Interviewer: The target is the DUF2958 domain-containing protein from Halarsenatibacter silvermanii: MQLLTGEMRERLPTPEEIREEDDPKALAKFFHPTSGWSWYATAFDPEREIFLGLVDGQFLEYGTFSLAELEKASGALGLGVERDRFFDPLPISKLREKLERGEHV

The starting nanobody, numbered sequentially like the target, is: QVQLQESGGGLVQAGGSLRLSCAASGITIRDYDLAWYRQTPGKQRERIAIIFIFGLPIYVDSVKGRFTISRDDAKNTMYLQMNSLIPEDTAVYYCNLKKFLILSRETFWGRGTQVTVSS

The predicted pose of the binder on its target:
Amino acid sequence: MQLLTGEMRERLPTPEEIREEDDPKALAKFFHPTSGWSWYATAFDPEREIFLGLVDGQFLEYGTFSLAELEKASGALGLGVERDRFFDPLPISKLREKLERGEHV
Amino acid sequence: QVQLQESGGGLVQAGGSLRLSCAASGITIRDYDLAWYRQTPGKQRERIAIIFIFGLPIYVDSVKGRFTISRDDAKNTMYLQMNSLIPEDTAVYYCNLKKFLILSRETFWGRGTQVTVSS
Repeated sequence: MQLLTGEMRERLPTPEEIREEDDPKALAKFFHPTSGWSWYATAFDPEREIFLGLVDGQFLEYGTFSLAELEKASGALGLGVERDRFFDPLPISKLREKLERGEHV
Repeated sequence: QVQLQESGGGLVQAGGSLRLSCAASGITIRDYDLAWYRQTPGKQRERIAIIFIFGLPIYVDSVKGRFTISRDDAKNTMYLQMNSLIPEDTAVYYCNLKKFLILSRETFWGRGTQVTVSS
């Protein structure tokens, strides 16, 4: 599965474009089915190919994560990182609340 | 071996300024998100500022407009300029480097530097 499509590259804002937003929207979700890790992108820097967003792994943390790292696990057996094609965008504040409650997103 | 060394802490009167530095050795900071945390006794360590790889800073409300985080990747050092200090800023300040890898994170902490703001 292609994680970052050409349409997504055009649709995702850059980090500079959202620098003044207090509560940016999570616009894309990636997940690793066998580990339960998830990544929620609010922005993408096309120059460095790095996302800004919420990482739900060992802890729930807002930070940067690279496209290359996600693609490493997008591996040959189809058990790597996937893009959630049914993800409904929502503000980071609401997303964090849902994740802390264990609600579906 | 990776080491982070904070400096620039100390005693200052309310309304004063301090500049904290965090010098890294054994690692290049260029590939990391950089942050400052602070901790008072009996409380959890709090991230007060972060500056991402692409240079965007984010601050907690209690320090916005008074503190400025910056990075100098060429000198392998990050800074926290603290202005208009108040007694509530008294804490141990820690620098932190973080990078997400697939299914893990790489993180490093400094030893901390005491900042004491007298009234």

Designer: Every structure and every effect on binding here is a model's prediction, not a measurement.

Interviewer: What does I102→G do in the binder's CDR3?

Designer: Computed binding goes up, and this mutant becomes the template. Isoleucine lies against the target's W39, E69, L70 and A73, with a backbone hydrogen bond to E69. Glycine only grazes that area, but the binder's F100 now reaches target W37. Perhaps shedding bulk lets the loop settle better.

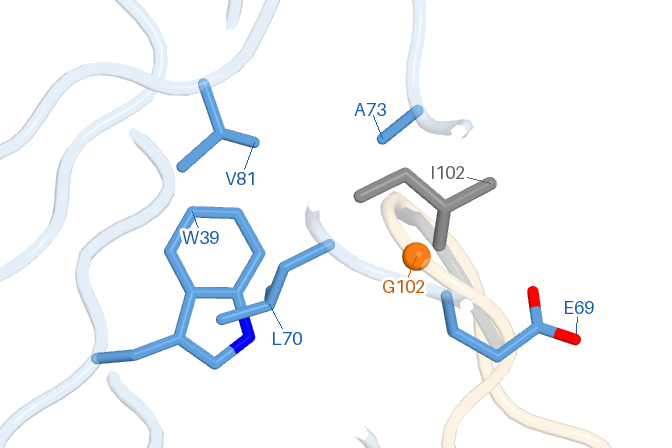
I102→G near target W39, E69, L70 and A73, with the old side chain gray, the new one orange and target residues blue. In every panel, a dashed line is a polar contact in that particular model; only those that persist from model to model count as bonds in the text.

Interviewer: And G102→A together with S104→H?

Designer: The prediction is about level, so the template stays. Alanine restores the backbone bond to target E69 and touches A73, while histidine, like serine, just brushes target W37. That bond seems not to be decisive.

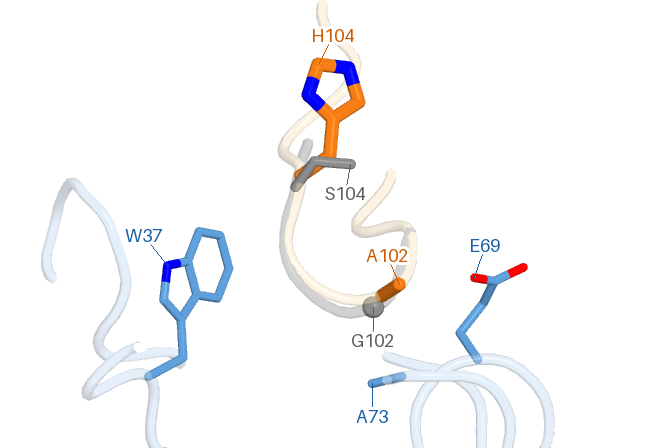
G102→A and S104→H beside target W37, E69 and A73.

Interviewer: What about L101→V, in the same loop?

Designer: Computed binding holds steady, and we keep leucine. Both side chains only skim target E69, so shortening this one probably sacrifices little.

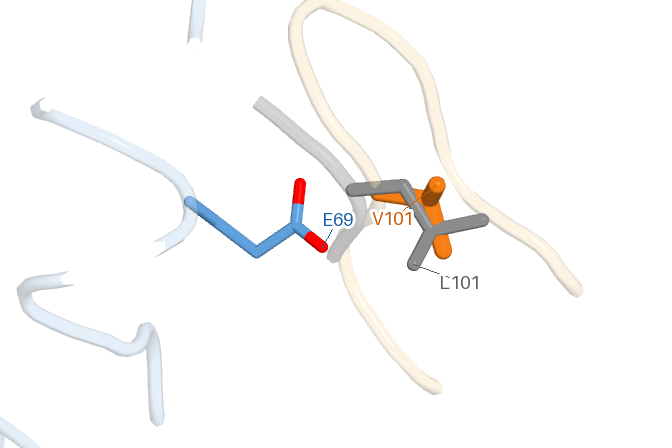
L101→V beside target E69.

Interviewer: How does F52→I fare in CDR2?

Designer: It is predicted to bind worse. The binder's phenylalanine spreads across target L52, Y62, G63 and T64, whereas isoleucine keeps only L52 and T64. A flat ring likely covers this stretch of strand, especially the exposed surface at G63, better than a branched chain. Phenylalanine stays.

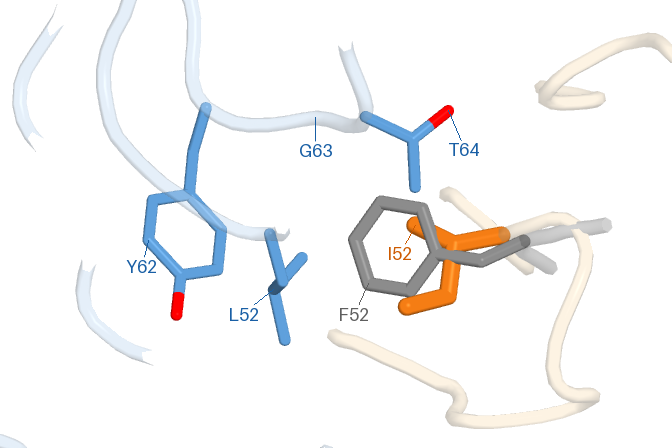
F52→I with target L52, Y62, G63 and T64.

Interviewer: What happens with D33→T in CDR1?

Designer: Computed binding drops sharply, so we retain aspartate. It nestles against target T64 and hydrogen-bonds to both its side chain and its backbone. Threonine keeps the side-chain bond but loses the backbone bond and the snug fit. A carboxylate, with its paired oxygens, seems suited to gripping both groups at once.

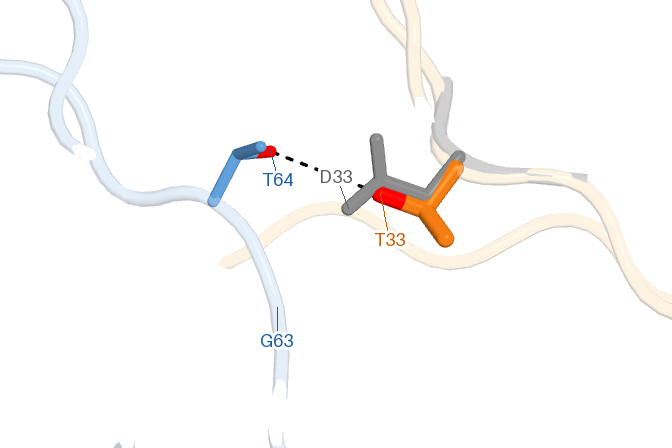
D33→T with target G63 and T64.

Interviewer: Back in CDR3, what about L103→I?

Designer: The calculation has no real preference, and leucine remains. It rests against target H32, S35, W37 and W39. Isoleucine gives up S35 but still meets the aromatic rings, which presumably suit either hydrophobic shape.

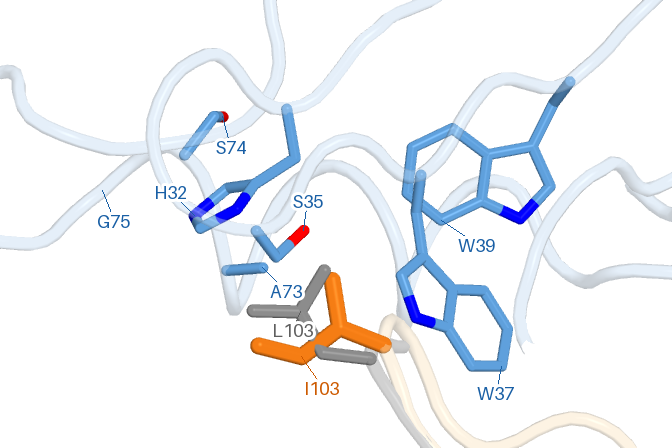
L103→I among target H32, S35, W37 and W39.

Interviewer: And L56→G in CDR2?

Designer: That mutant comes out behind in the prediction and is set aside. Leucine leans on target R19, while glycine makes no lasting contact, and the binder's F54 also slips off target T64. Arginine has a greasy stem, which leucine may usefully cover.

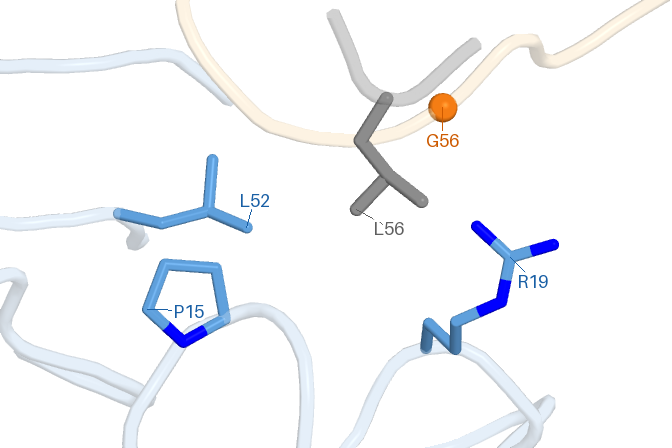
L56→G near target P15, R19 and L52.

Interviewer: What does R105→G do in CDR3?

Designer: Predicted binding hardly moves, and the template stands. Arginine's contact with target F59 and its salt bridge to E61 disappear. However, the binder's framework R47 now pairs with E61 and hydrogen-bonds to the backbone of target Y62. That may offset the loss, although binder D33 and F100 also shed contacts.

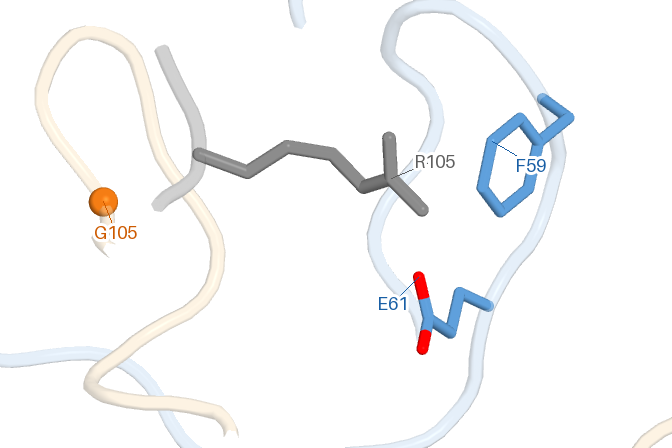
R105→G with target F59 and E61.

Interviewer: How about F54→Y in CDR2, with S104→F?

Designer: The pair is strongly disfavored by the calculation, so neither is kept. The binder's F54 touches target P15, L52 and T64, and tyrosine trades L52 for I50. Binder position 104 still only brushes target W37. A hydroxyl might sit poorly in the largely nonpolar patch, but these modest shifts don't explain so large a drop, and neither substitution can be blamed alone.

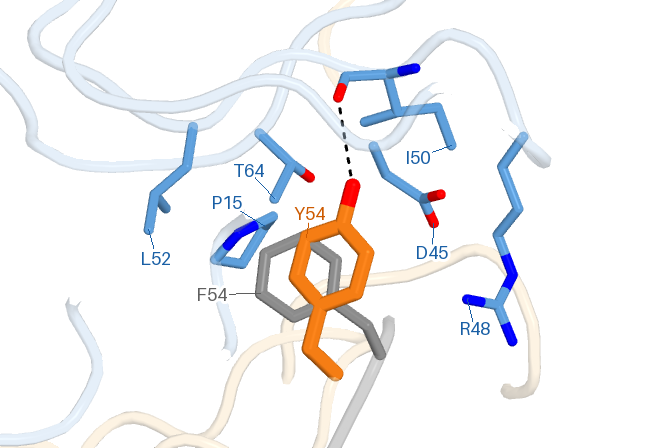
F54→Y near target P15, I50, L52 and T64.

Interviewer: What about K98→R in CDR3?

Designer: This mutant is more likely to bind, by the model, and becomes the template. Arginine preserves lysine's salt bridge to target E61 and adds a hydrogen bond to the backbone of Y62. Its broad guanidinium group can serve both partners, which plausibly outweighs binder F100 losing touch with target W37.

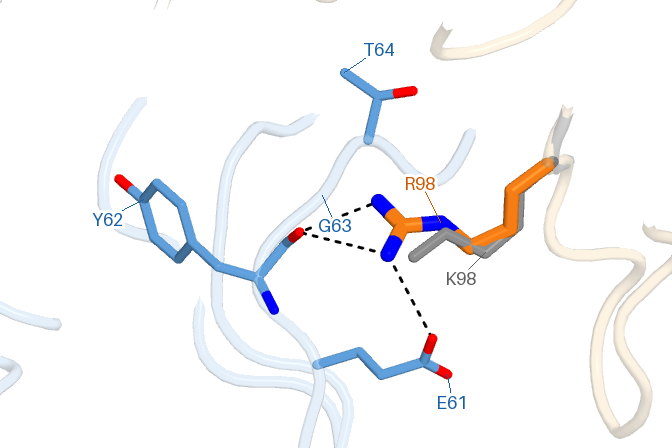
K98→R with target E61, Y62, G63 and T64.

Interviewer: And I53→V in CDR2?

Designer: It comes out about even, so isoleucine stays. Valine keeps the contact with target I50 and adds R48 and T64, while the backbone of binder R30 bonds to R48. Extra contacts evidently need not improve the prediction.

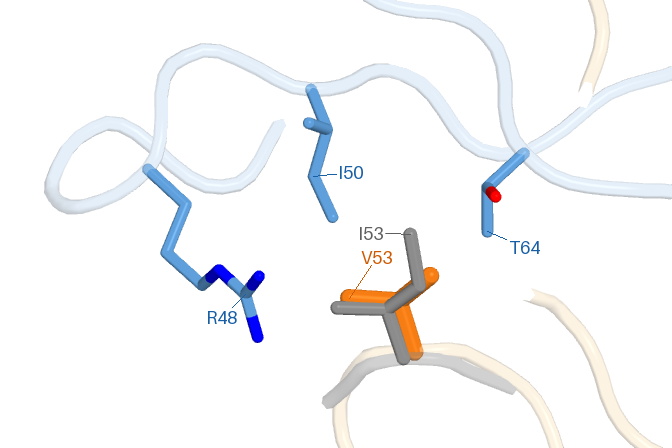
I53→V with target R48, I50 and T64.

Interviewer: What happens when F54→M comes with R105→K?

Designer: The mutant is predicted to bind better, and both substitutions enter the template. Methionine keeps target P15 and exchanges L52 and T64 for I50. Lysine leaves target F59 but lies along E61, preserving the salt bridge. A flexible nonpolar chain may fit well between P15 and I50, though the credit belongs to the pair.

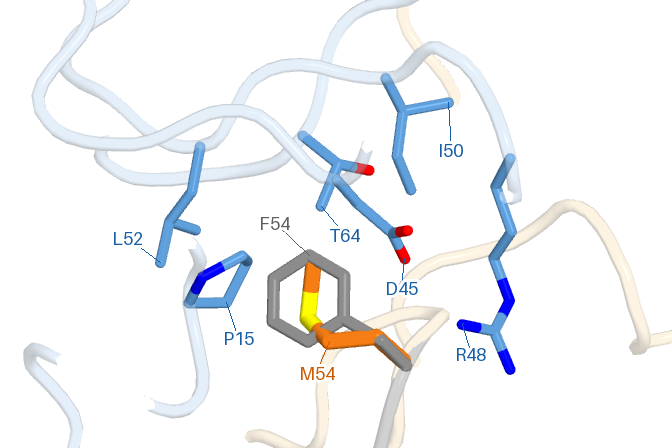
F54→M near target P15, I50, L52 and T64.

Interviewer: What about I53→V here, combined with K105→A?

Designer: Computed binding is essentially unchanged, and neither carries forward. Valine adds target T64 to its I50 contact. Alanine loses the salt bridge to target E61 and merely grazes W37. As with glycine there, the charge looks dispensable, perhaps because binder R98 already engages E61.

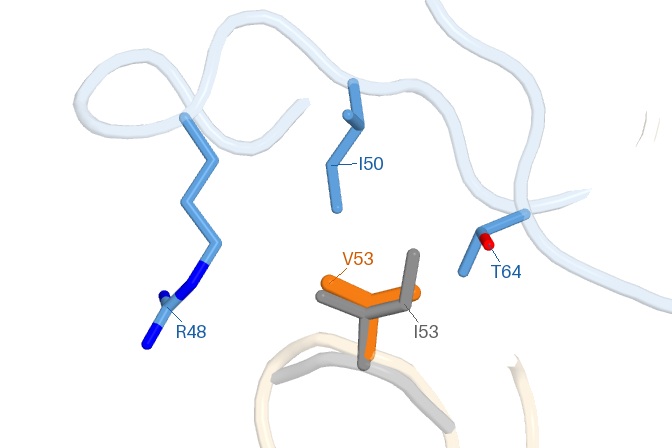
I53→V with target R48, I50 and T64.

Interviewer: How does L103→I fare on this template?

Designer: The prediction shows no clear difference, so leucine remains. This time isoleucine matches its contacts with target H32, S35, W37 and W39, suggesting that the branching pattern matters little.

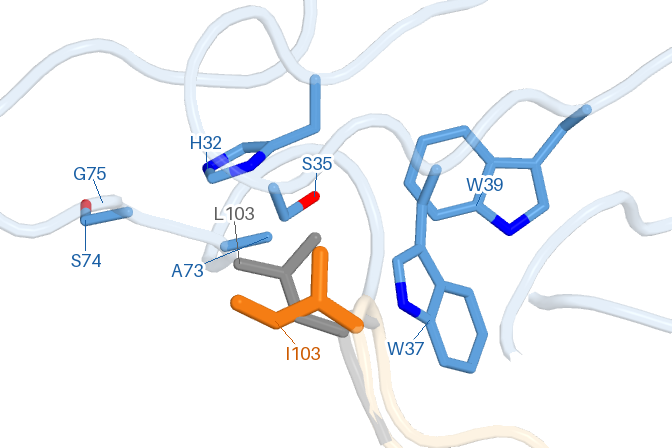
L103→I against target H32, S35, W37 and W39.

Interviewer: And L101→K with S104→D?

Designer: The mutant is about as likely to bind, by the model, and the template is unchanged. Lysine, like leucine, only skims target E69, forming no salt bridge despite the opposite charge. Aspartate brushes target W37 as serine does. Both positions seem too peripheral for charge to count.

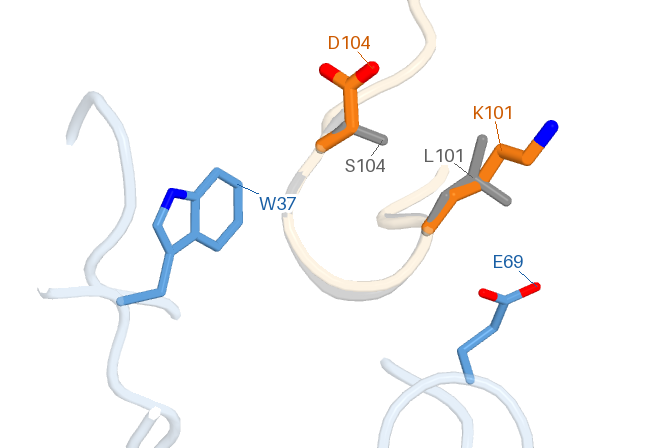
L101→K and S104→D near target W37 and E69.

Interviewer: What does L103→T do?

Designer: Computed binding stays roughly where it is, and we keep leucine. Threonine loses target S35 but still touches H32, W37 and W39. Apparently a smaller, partly polar side chain can also serve these rings.

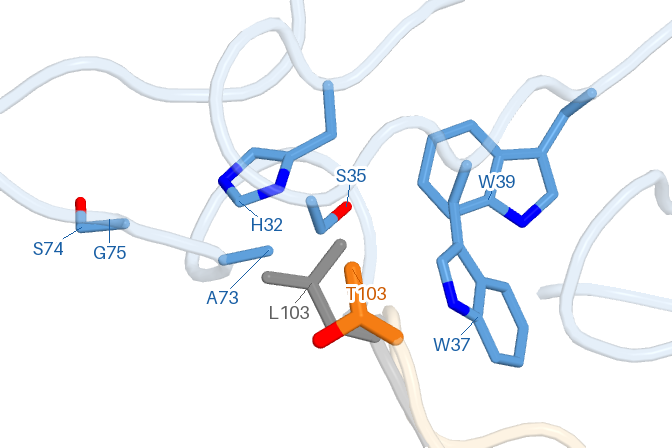
L103→T among target H32, S35, W37 and W39.

Interviewer: What about D33→Y together with L56→Y?

Designer: That comes out far behind in the prediction and is discarded. In the template, D33 bonds to target T64 and L56 rests on target R19. The model cannot place this mutant reliably, so its contacts are unknown. Losing aspartate is a reasonable suspect given the threonine result, but either bulky ring could contribute.

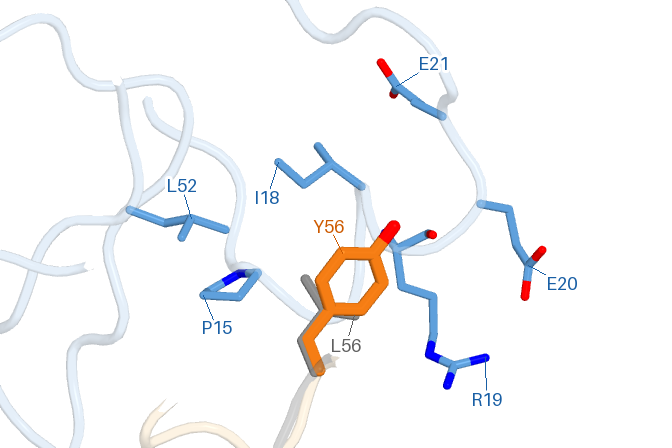
L56→Y, laid onto the template's pose, near target P15, R19 and L52.

Interviewer: And L101→M?

Designer: The calculation favors neither version, so leucine stays. Methionine has the same glancing contact with target E69, consistent with a position that contributes little.

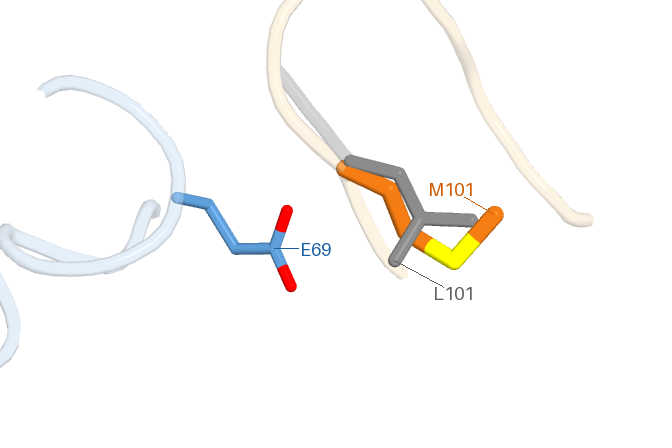
L101→M beside target E69.

Interviewer: How does I58→V fare, beside F52 and L56 in CDR2?

Designer: Predicted binding is much the same, and isoleucine is retained. It touches target Y62, which the shorter valine no longer reliably reaches, so that contact appears minor.

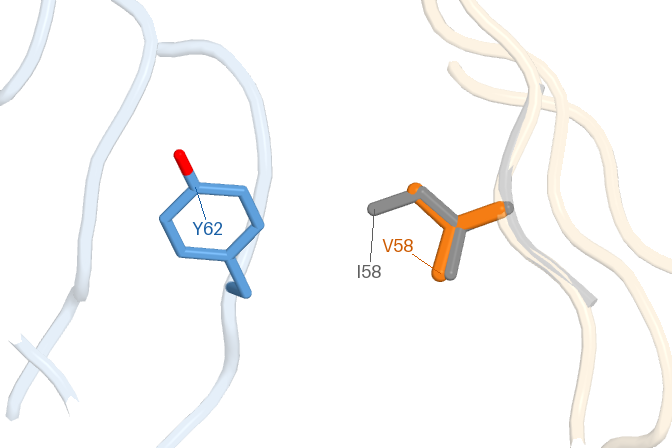
I58→V beside target Y62.

Interviewer: Which design is best overall?

Designer: The template carrying F54→M, K98→R, I102→G and R105→K. It is predicted to bind far better than the starting nanobody, with a confidently modelled interface. Its sequence is: QVQLQESGGGLVQAGGSLRLSCAASGITIRDYDLAWYRQTPGKQRERIAIIFIMGLPIYVDSVKGRFTISRDDAKNTMYLQMNSLIPEDTAVYYCNLRKFLGLSKETFWGRGTQVTVSS

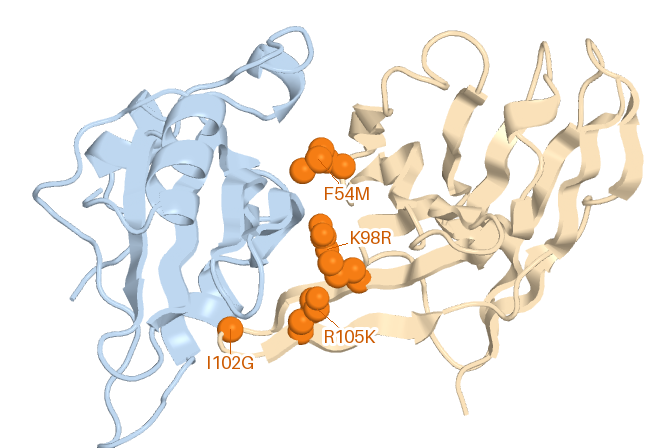
The final complex, with the target pale blue, the binder pale orange and side chains that differ from the start as orange spheres.

Interviewer: So what does this target want from a binder?

Designer: The predictions favor a close fit along the target strand from E61 to T64. That means aspartate at binder position 33 to bond with T64, a flat aromatic ring at 52 to cover Y62 and G63, and arginine at 98 to engage both E61 and the Y62 backbone.

Around that core, they favor leucine at binder position 56 against target R19 and a small residue at 102. Methionine at 54, against target P15 and I50, is favored in combination with lysine at 105. Binder 103 meets target H32, W37 and W39 and accepts leucine, isoleucine or threonine, while binder 53, 58, 101 and 105 tolerate some variation.

The calculations argue against replacing binder D33, shrinking F52 or stripping L56 to glycine. They also disfavor tyrosine at 54 paired with phenylalanine at 104, and tyrosines at both 33 and 56.